Interface mutations in a nanobody against a HipA N-terminal domain protein

The target is a HipA N-terminal domain-containing protein from Actinomycetes, possibly one domain of a longer chain. Its site combines a helical surface bearing methionine, phenylalanine and isoleucine with a loop presenting histidine and aspartate.

Target sequence: MTRTLLVHLEGVLAGTLSMSSGGTLSFEYDEDYRSGPDPTPLSLSMPLATRRHKQRAVLPFVQGLLPDNVQALEAMARTFQVSARSPFALLEHIGHDVAGALQLVRPGEPSEDAAADRSSR

Starting nanobody (VHH) sequence: QVQLQESGGGLVQPGGSLRLSCAASGSFSSNAWMGWYRQAPGKQREPVAISIRSIILEYAEPVKGRFTISRDNAQNKVYLQMNSLKPEDTAVYYCWLFDPSTWSESWGQGTQVTVSS

Predicted starting complex, target first:
Amino acid sequence: MTRTLLVHLEGVLAGTLSMSSGGTLSFEYDEDYRSGPDPTPLSLSMPLATRRHKQRAVLPFVQGLLPDNVQALEAMARTFQVSARSPFALLEHIGHDVAGALQLVRPGEPSEDAAADRSSR
Amino acid sequence: QVQLQESGGGLVQPGGSLRLSCAASGSFSSNAWMGWYRQAPGKQREPVAISIRSIILEYAEPVKGRFTISRDNAQNKVYLQMNSLKPEDTAVYYCWLFDPSTWSESWGQGTQVTVSS
Repeated sequence: MTRTLLVHLEGVLAGTLSMSSGGTLSFEYDEDYRSGPDPTPLSLSMPLATRRHKQRAVLPFVQGLLPDNVQALEAMARTFQVSARSPFALLEHIGHDVAGALQLVRPGEPSEDAAADRSSR
Repeated sequence: QVQLQESGGGLVQPGGSLRLSCAASGSFSSNAWMGWYRQAPGKQREPVAISIRSIILEYAEPVKGRFTISRDNAQNKVYLQMNSLKPEDTAVYYCWLFDPSTWSESWGQGTQVTVSS
């Protein structure tokens, strides 16, 4: 079964990151995001002109969201009981704390922490 | 550096409840993750409940439905409400903090929880 994460940039849904049962990553930009005012690509290797991106472009983007510190990756893998060699599995748990203004959220999970911070100010 | 101080451990009968508390002080990100591990005699330390911000909560399977983690970000405290305690919950419980700004973890000294008739 394909697993998915919703990818938000500064609180706006930018697209969907997916992993196949075989571990192959893909990303699809949200169409309203692509066609909205002044959209920003999530990576230079994933231009907005292409709606769907496959493993070769997506993997470096995903790896860039994670620390390169092996001890940190192992602590997270131990804590969440997932493989340290699966960027997607790690992001399912740490997606709120990745680099930049990105938040990666499992479908159906509350993203209220980020939204509440903006609305409760 | 980070200091973590646990409290609330003790001896309780099966079916009883305890509430663990952990206060964090020192230098760490406001986005730090906090939670609880435990270590039973002769076993490896294992995660019990983790709070990633106030929204994302992760529980070990044996404690789901019985334990509830909660957090006071203003006071940098994390709590573990443990209900319906069983003898297999007997362990030293450790407060855990992970700072995503430095990708480093910190541990408390531990508090003993004993569930016995």

All structures are predicted, and every binding outcome is computed from their interfaces rather than measured. Numbering is sequential along each chain and follows no antibody scheme. Each trial is compared with the baseline, the best design up to that point.

In the starting model, binder Trp33 in CDR1 and Phe98 and Trp103 in CDR3 gather around target Met76. CDR2 meets target Phe80, His93, His96 and Asp97, while framework Tyr37 hydrogen-bonds to target Arg78 and Thr79.

1. Ile55Leu and Ile56Pro alter neighbouring CDR2 residues, the first resting on target Pro110 and Glu112, the second on His96. Predicted binding is greatly reduced. The variant has no reliable placement on the target. Proline may distort the loop backbone, but its effect cannot be separated from that of the leucine.

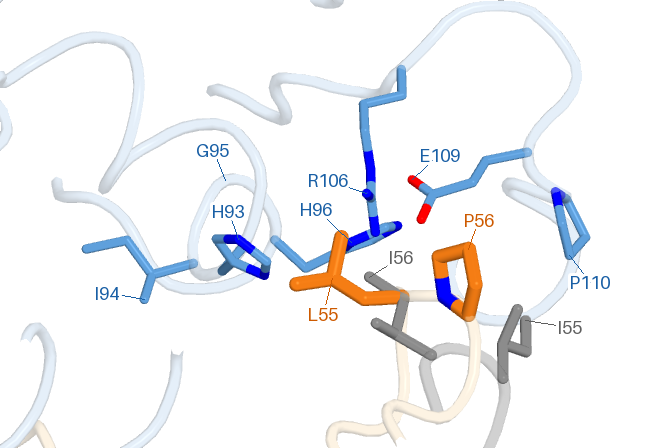
Ile55Leu and Ile56Pro are overlaid on the earlier pose near target His96 and Pro110, with old side chains gray, new ones orange and target residues blue. The close-ups each come from a single predicted structure, whose polar contacts are dashed; the discussion ignores those that don't recur across predictions.

2. Ile52Thr and Ile56Leu replace CDR2 side chains that touch target Phe80 and His96, respectively. The pair is expected to reduce affinity sharply, and the model finds no convincing binding arrangement. A smaller, polar threonine may cover the phenyl ring poorly, although the change at binder position 56 could also be responsible.

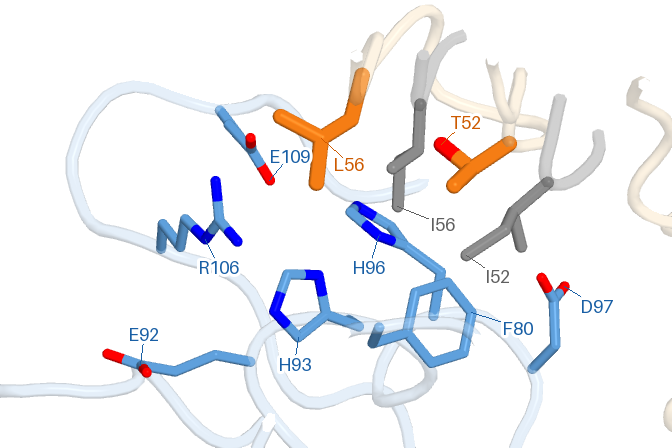
Ile52Thr and Ile56Leu are shown with target Phe80, His93 and His96.

3. Ile55Ser shortens the CDR2 residue lying against target Pro110 and Glu112, and Ser101Gly changes a CDR3 residue with no lasting target contact. Predicted binding is improved, and both mutations enter the baseline. Binder Ser55 hydrogen-bonds to target Asp113, and binder Asn31 to target Asp97, while Gly101 has no regular partner. The salt bridge from binder Glu58 to target Arg106 is lost, as is the contact of binder Trp103 with target Ala72. A hydroxyl may suit this acidic edge better than a hydrocarbon, though glycine could also help by relaxing CDR3.

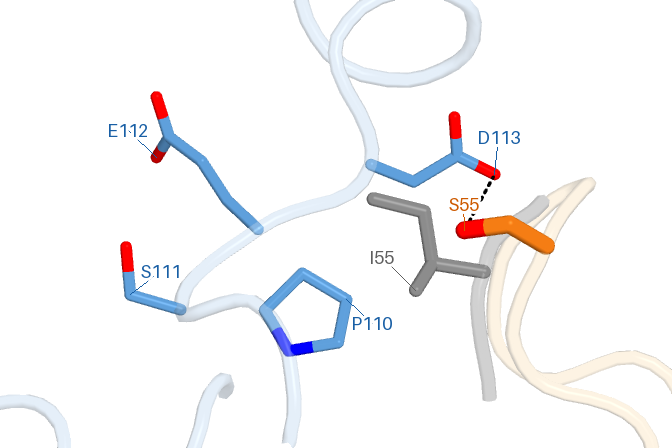
Ile55Ser is shown with target Pro110, Glu112 and Asp113.

4. Ser55Asn changes the new partner of target Asp113, and Trp103Leu removes a CDR3 ring that spans target Pro67, Met76 and Ile94. Together they are predicted to weaken binding severely. No dependable complex emerges. Leucine probably cannot cover as much nonpolar surface as tryptophan, but asparagine may share the blame.

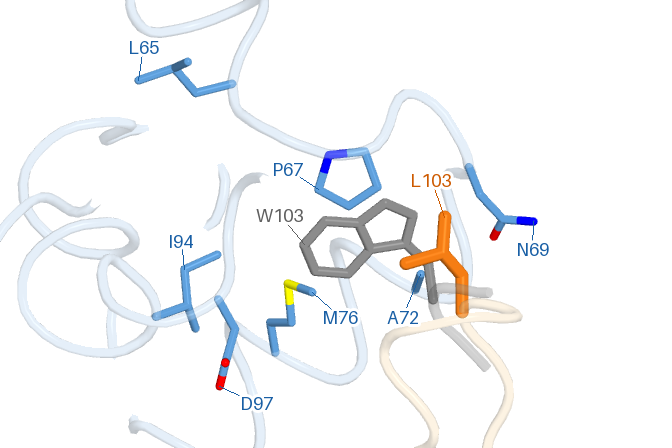
Trp103Leu is shown with target Pro67, Met76 and Ile94.

5. Trp33Phe acts on the CDR1 residue that contacts target Met76, Phe80 and Ile94 and donates a hydrogen bond to Asp97. Predicted affinity falls steeply, and the binder's position becomes uncertain. Phenylalanine lacks the indole donor, and its rigid ring may be unable to fit this patch well enough to compensate.

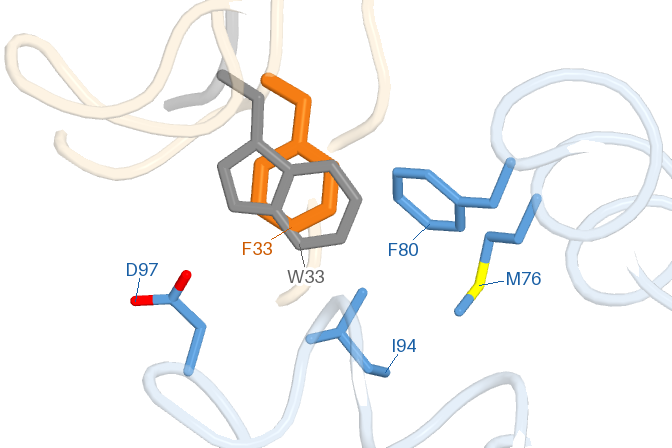
Trp33Phe is shown with target Met76, Phe80, Ile94 and Asp97.

6. Ser54Gly removes a CDR2 side chain that makes no consistent contact with the target. Predicted binding is reduced. Glycine also lacks a stable partner, and target Asp97 gains packing from binder Arg53 but loses its hydrogen bond from binder Asn31. The effect is probably indirect, perhaps through a looser loop.

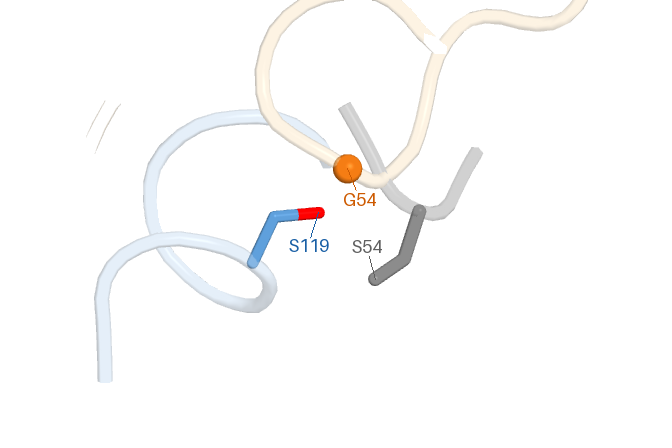
Ser54Gly is shown with target Ser119, the old binder being superimposed on the new pose.

7. Trp33Leu puts a branched aliphatic group in place of the indole that meets target Met76, Phe80, Ile94 and Asp97. The mutation is expected to reduce affinity greatly. The model cannot place this variant with confidence. Leucine forgoes the hydrogen bond, and its short, forked shape may reach the nonpolar patch poorly.

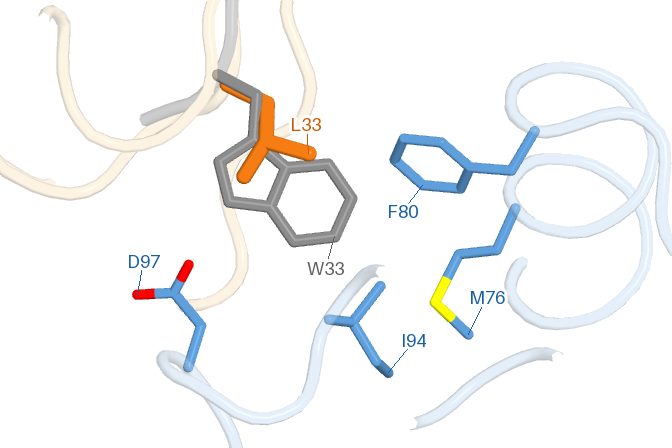
Trp33Leu is overlaid on the earlier pose beside target Met76, Phe80, Ile94 and Asp97.

8. Pro100Arg replaces a CDR3 residue that only grazes target Asp97. It is predicted to strengthen binding and is carried forward. Arg100 forms a salt bridge with that aspartate and a hydrogen bond to its backbone. Binder Ile52 and Glu105 gain contacts with target Asp97 and Ala75, respectively, while binder Asn31 loses its hydrogen bond and Trp103 leaves target Met76. The gain plausibly comes from a long, positive side chain complementing the acidic loop.

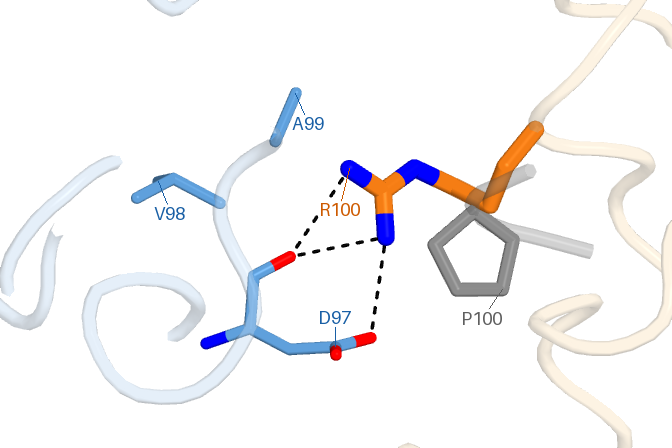
Pro100Arg is shown with target Asp97, Val98 and Ala99.

9. Trp96Asn exchanges the CDR3 ring lying against target Thr79 for a small amide. A large loss of predicted affinity follows, with no well-defined complex. The tryptophan may be needed to bury the threonine, to support CDR3, or both.

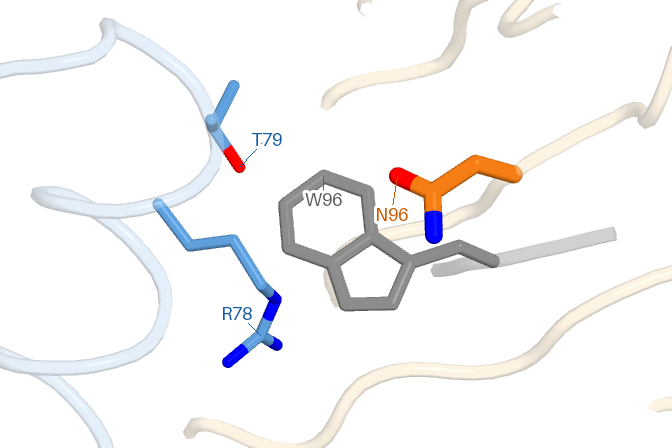
Trp96Asn is shown with target Arg78 and Thr79.

10. Ile50His alters a CDR2 contact with target Thr79 and Phe80, and Glu105Asp shortens a CDR3 residue that touches target Ala75 and forms a salt bridge with Arg78. Predicted binding is much reduced, and the docking is unresolved. Histidine may be too polar for its surroundings, or aspartate may be poorly placed to reach the arginine.

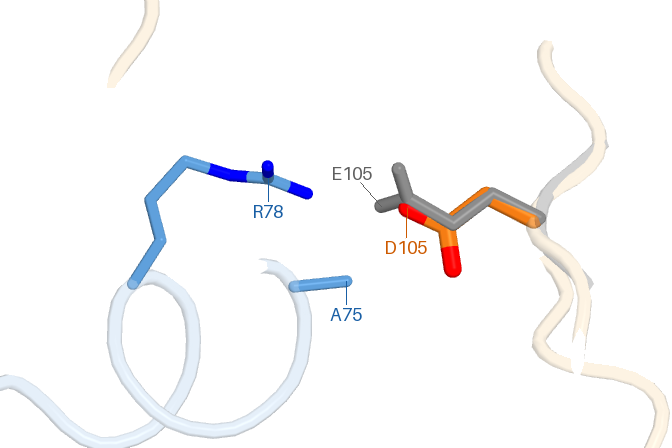
Glu105Asp is overlaid on the earlier pose near target Ala75 and Arg78.

11. Ile50Leu moves the branch point of the side chain against target Thr79 and Phe80. This is predicted to weaken binding. Leucine keeps both contacts, although binder Glu105 no longer touches target Ala75. The contacts explain little here, and isoleucine may simply fit more closely.

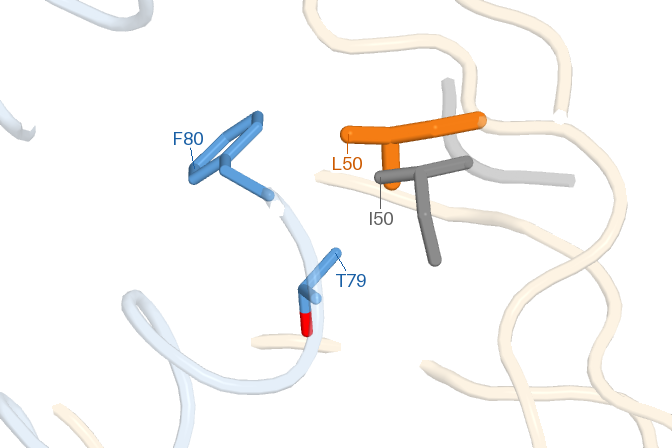
Ile50Leu is shown with target Thr79 and Phe80.

12. Glu58Tyr replaces a CDR2 residue that lies against target Phe80 and His93 and hydrogen-bonds to the latter. Expected affinity drops sharply. Tyrosine still touches both rings, but the hydrogen bond is gone, suggesting that the carboxylate supplies a polar interaction that aromatic bulk cannot replace.

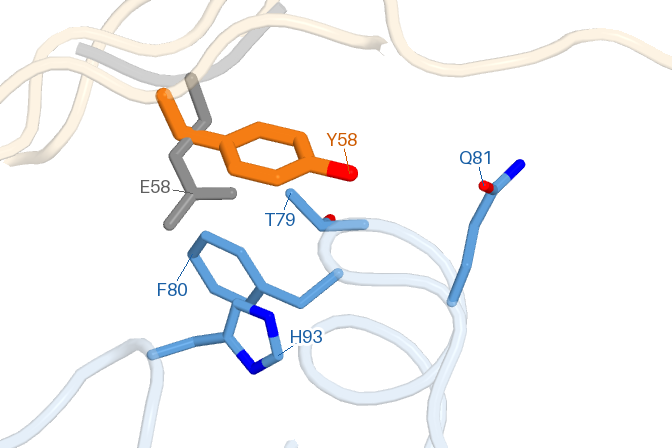
Glu58Tyr is shown with target Phe80 and His93.

13. Trp33Met substitutes a flexible thioether chain for the ring that covers target Met76, Phe80 and Ile94 and hydrogen-bonds to Asp97. The mutation is expected to enhance affinity and joins the baseline. Met33 retains only the Phe80 and Ile94 contacts. Binder Asn31, Arg53 and Phe98 gain packing against target Asp97, His96 and Ala75, respectively. Binder Pro47 and Ile52 lose contact with target Gln81 and Asp97, and binder Arg100 loses its salt bridge. The indole hydrogen bond thus appears dispensable, and unbranched methionine may adapt to the patch where phenylalanine and leucine cannot. Those two variants lack Arg100, however, so the comparison is imperfect.

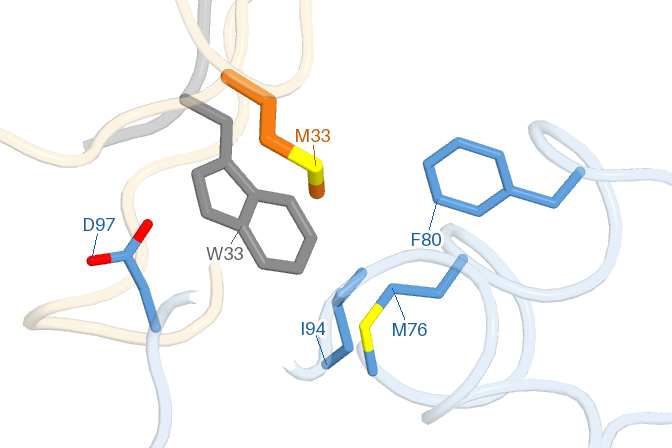
Trp33Met is shown with target Met76, Phe80, Ile94 and Asp97.

14. Ile52Ser trims a CDR2 residue touching target Phe80 and His93, and Glu105Phe replaces the salt-bridge partner of target Arg78. Predicted binding is reduced. The binder shifts, with Ser52 only brushing target His93 and His96, and Phe105 lying across target Ala75, Met76, Thr79 and Phe80. Binder Tyr37 trades its hydrogen bonds to target Arg78 and Thr79 for one to the Thr79 backbone. The added nonpolar contact apparently fails to offset these losses, though neither mutation is tested alone.

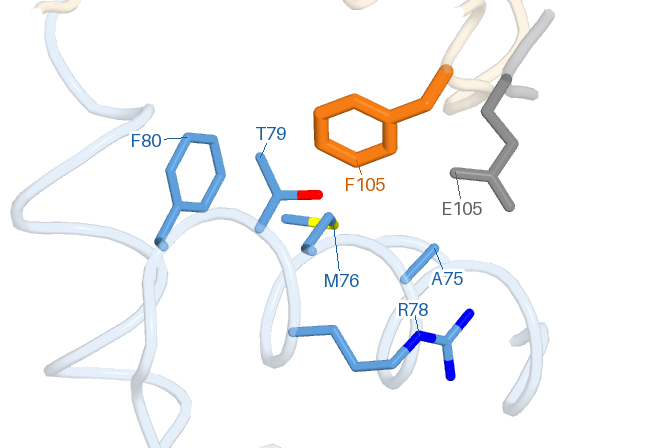
Glu105Phe is shown with target Ala75, Met76, Arg78, Thr79 and Phe80.

15. Ile52Trp enlarges the residue beside target Phe80 and His93, while Glu105Asp shortens the one paired with target Arg78. The combination is predicted to weaken binding greatly and yields no trustworthy pose. Tryptophan may crowd the two rings, but Glu105Asp also features in the large loss of trial 10 and could contribute to both results.

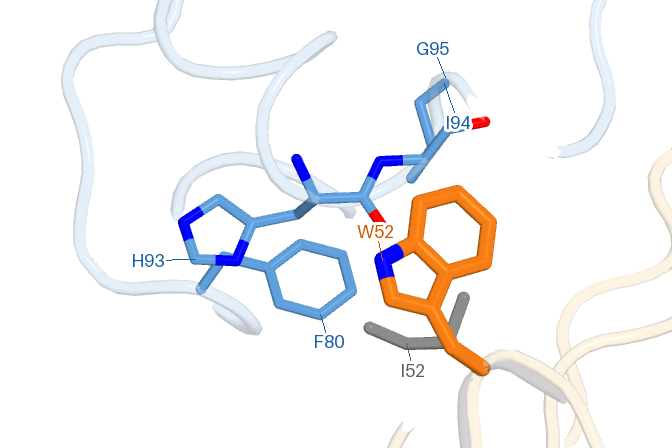
Ile52Trp is overlaid on the earlier pose near target Phe80 and His93.

16. Ile56Leu changes a CDR2 contact with target His96, and Phe98Leu removes a CDR3 ring covering target Ala72, Ala75 and Met76. Predicted binding is far weaker. Leu56 still touches the histidine, but Leu98 reaches only the methionine. Binder Met33 and Trp103 pick up target Met76 and Ala72, respectively, while target Ile94 loses a hydrogen bond from binder Arg100 and packing from Trp103. Poorer coverage of the helix is a plausible cause, although Ile56Leu also appears in the large loss of trial 2.

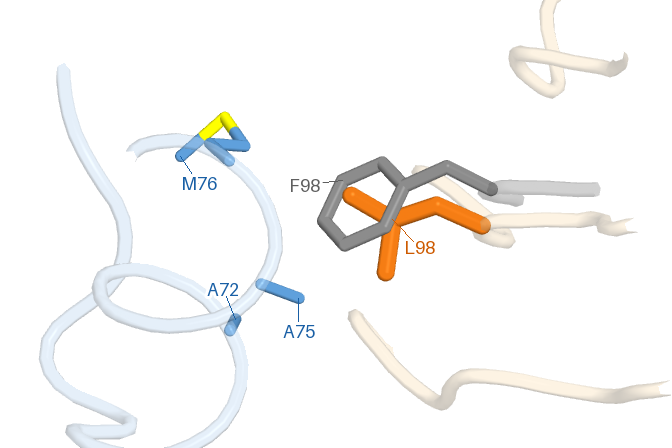
Phe98Leu is shown with target Ala72, Ala75 and Met76.

The best design is that of trial 13, carrying Trp33Met, Ile55Ser, Pro100Arg and Ser101Gly. Its interface is modelled with confidence, and its predicted binding is greatly improved over the start.

Final sequence: QVQLQESGGGLVQPGGSLRLSCAASGSFSSNAMMGWYRQAPGKQREPVAISIRSSILEYAEPVKGRFTISRDNAQNKVYLQMNSLKPEDTAVYYCWLFDRGTWSESWGQGTQVTVSS

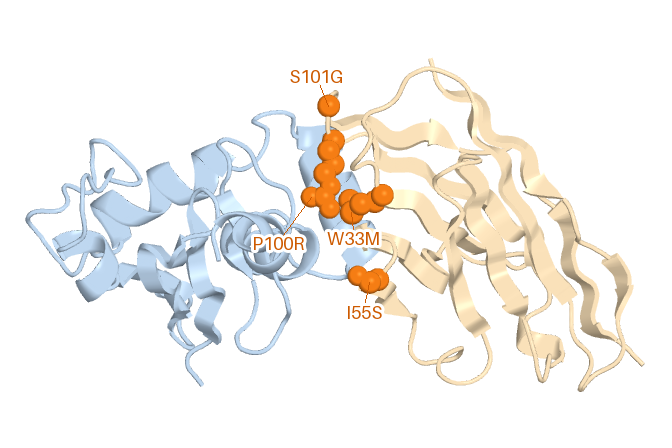
The final complex is shown with the target pale blue, the binder pale orange and the side chains that differ from the start as orange spheres.

Against this target, the predictions favor closely fitted nonpolar side chains at the centre of the interface. Binder position 33 does best with methionine against target Phe80 and Ile94, position 50 with isoleucine against Thr79 and Phe80, and position 96 with tryptophan against Thr79. Paired mutations suggest, less firmly, keeping binder Ile52 and Ile56 near the target histidines, and the aromatic Phe98 and Trp103 around target Met76.

Around that centre, the predictions favor matched polar groups: arginine at binder position 100, which ends up hydrogen-bonded to the backbone of target Ile94 and Asp97, and glutamate at 58 for target His93. The final model also pairs binder Arg53 with target Asp97, and binder Tyr37 and Glu105 with target Arg78. Binder Ser55 and Gly101 are supported only as a pair. The single changes to avoid are phenylalanine or leucine at 33, leucine at 50, glycine at 54, tyrosine at 58 and asparagine at 96. Even chemically similar replacements can lower predicted affinity, so side-chain shape appears to matter as much as hydrophobicity.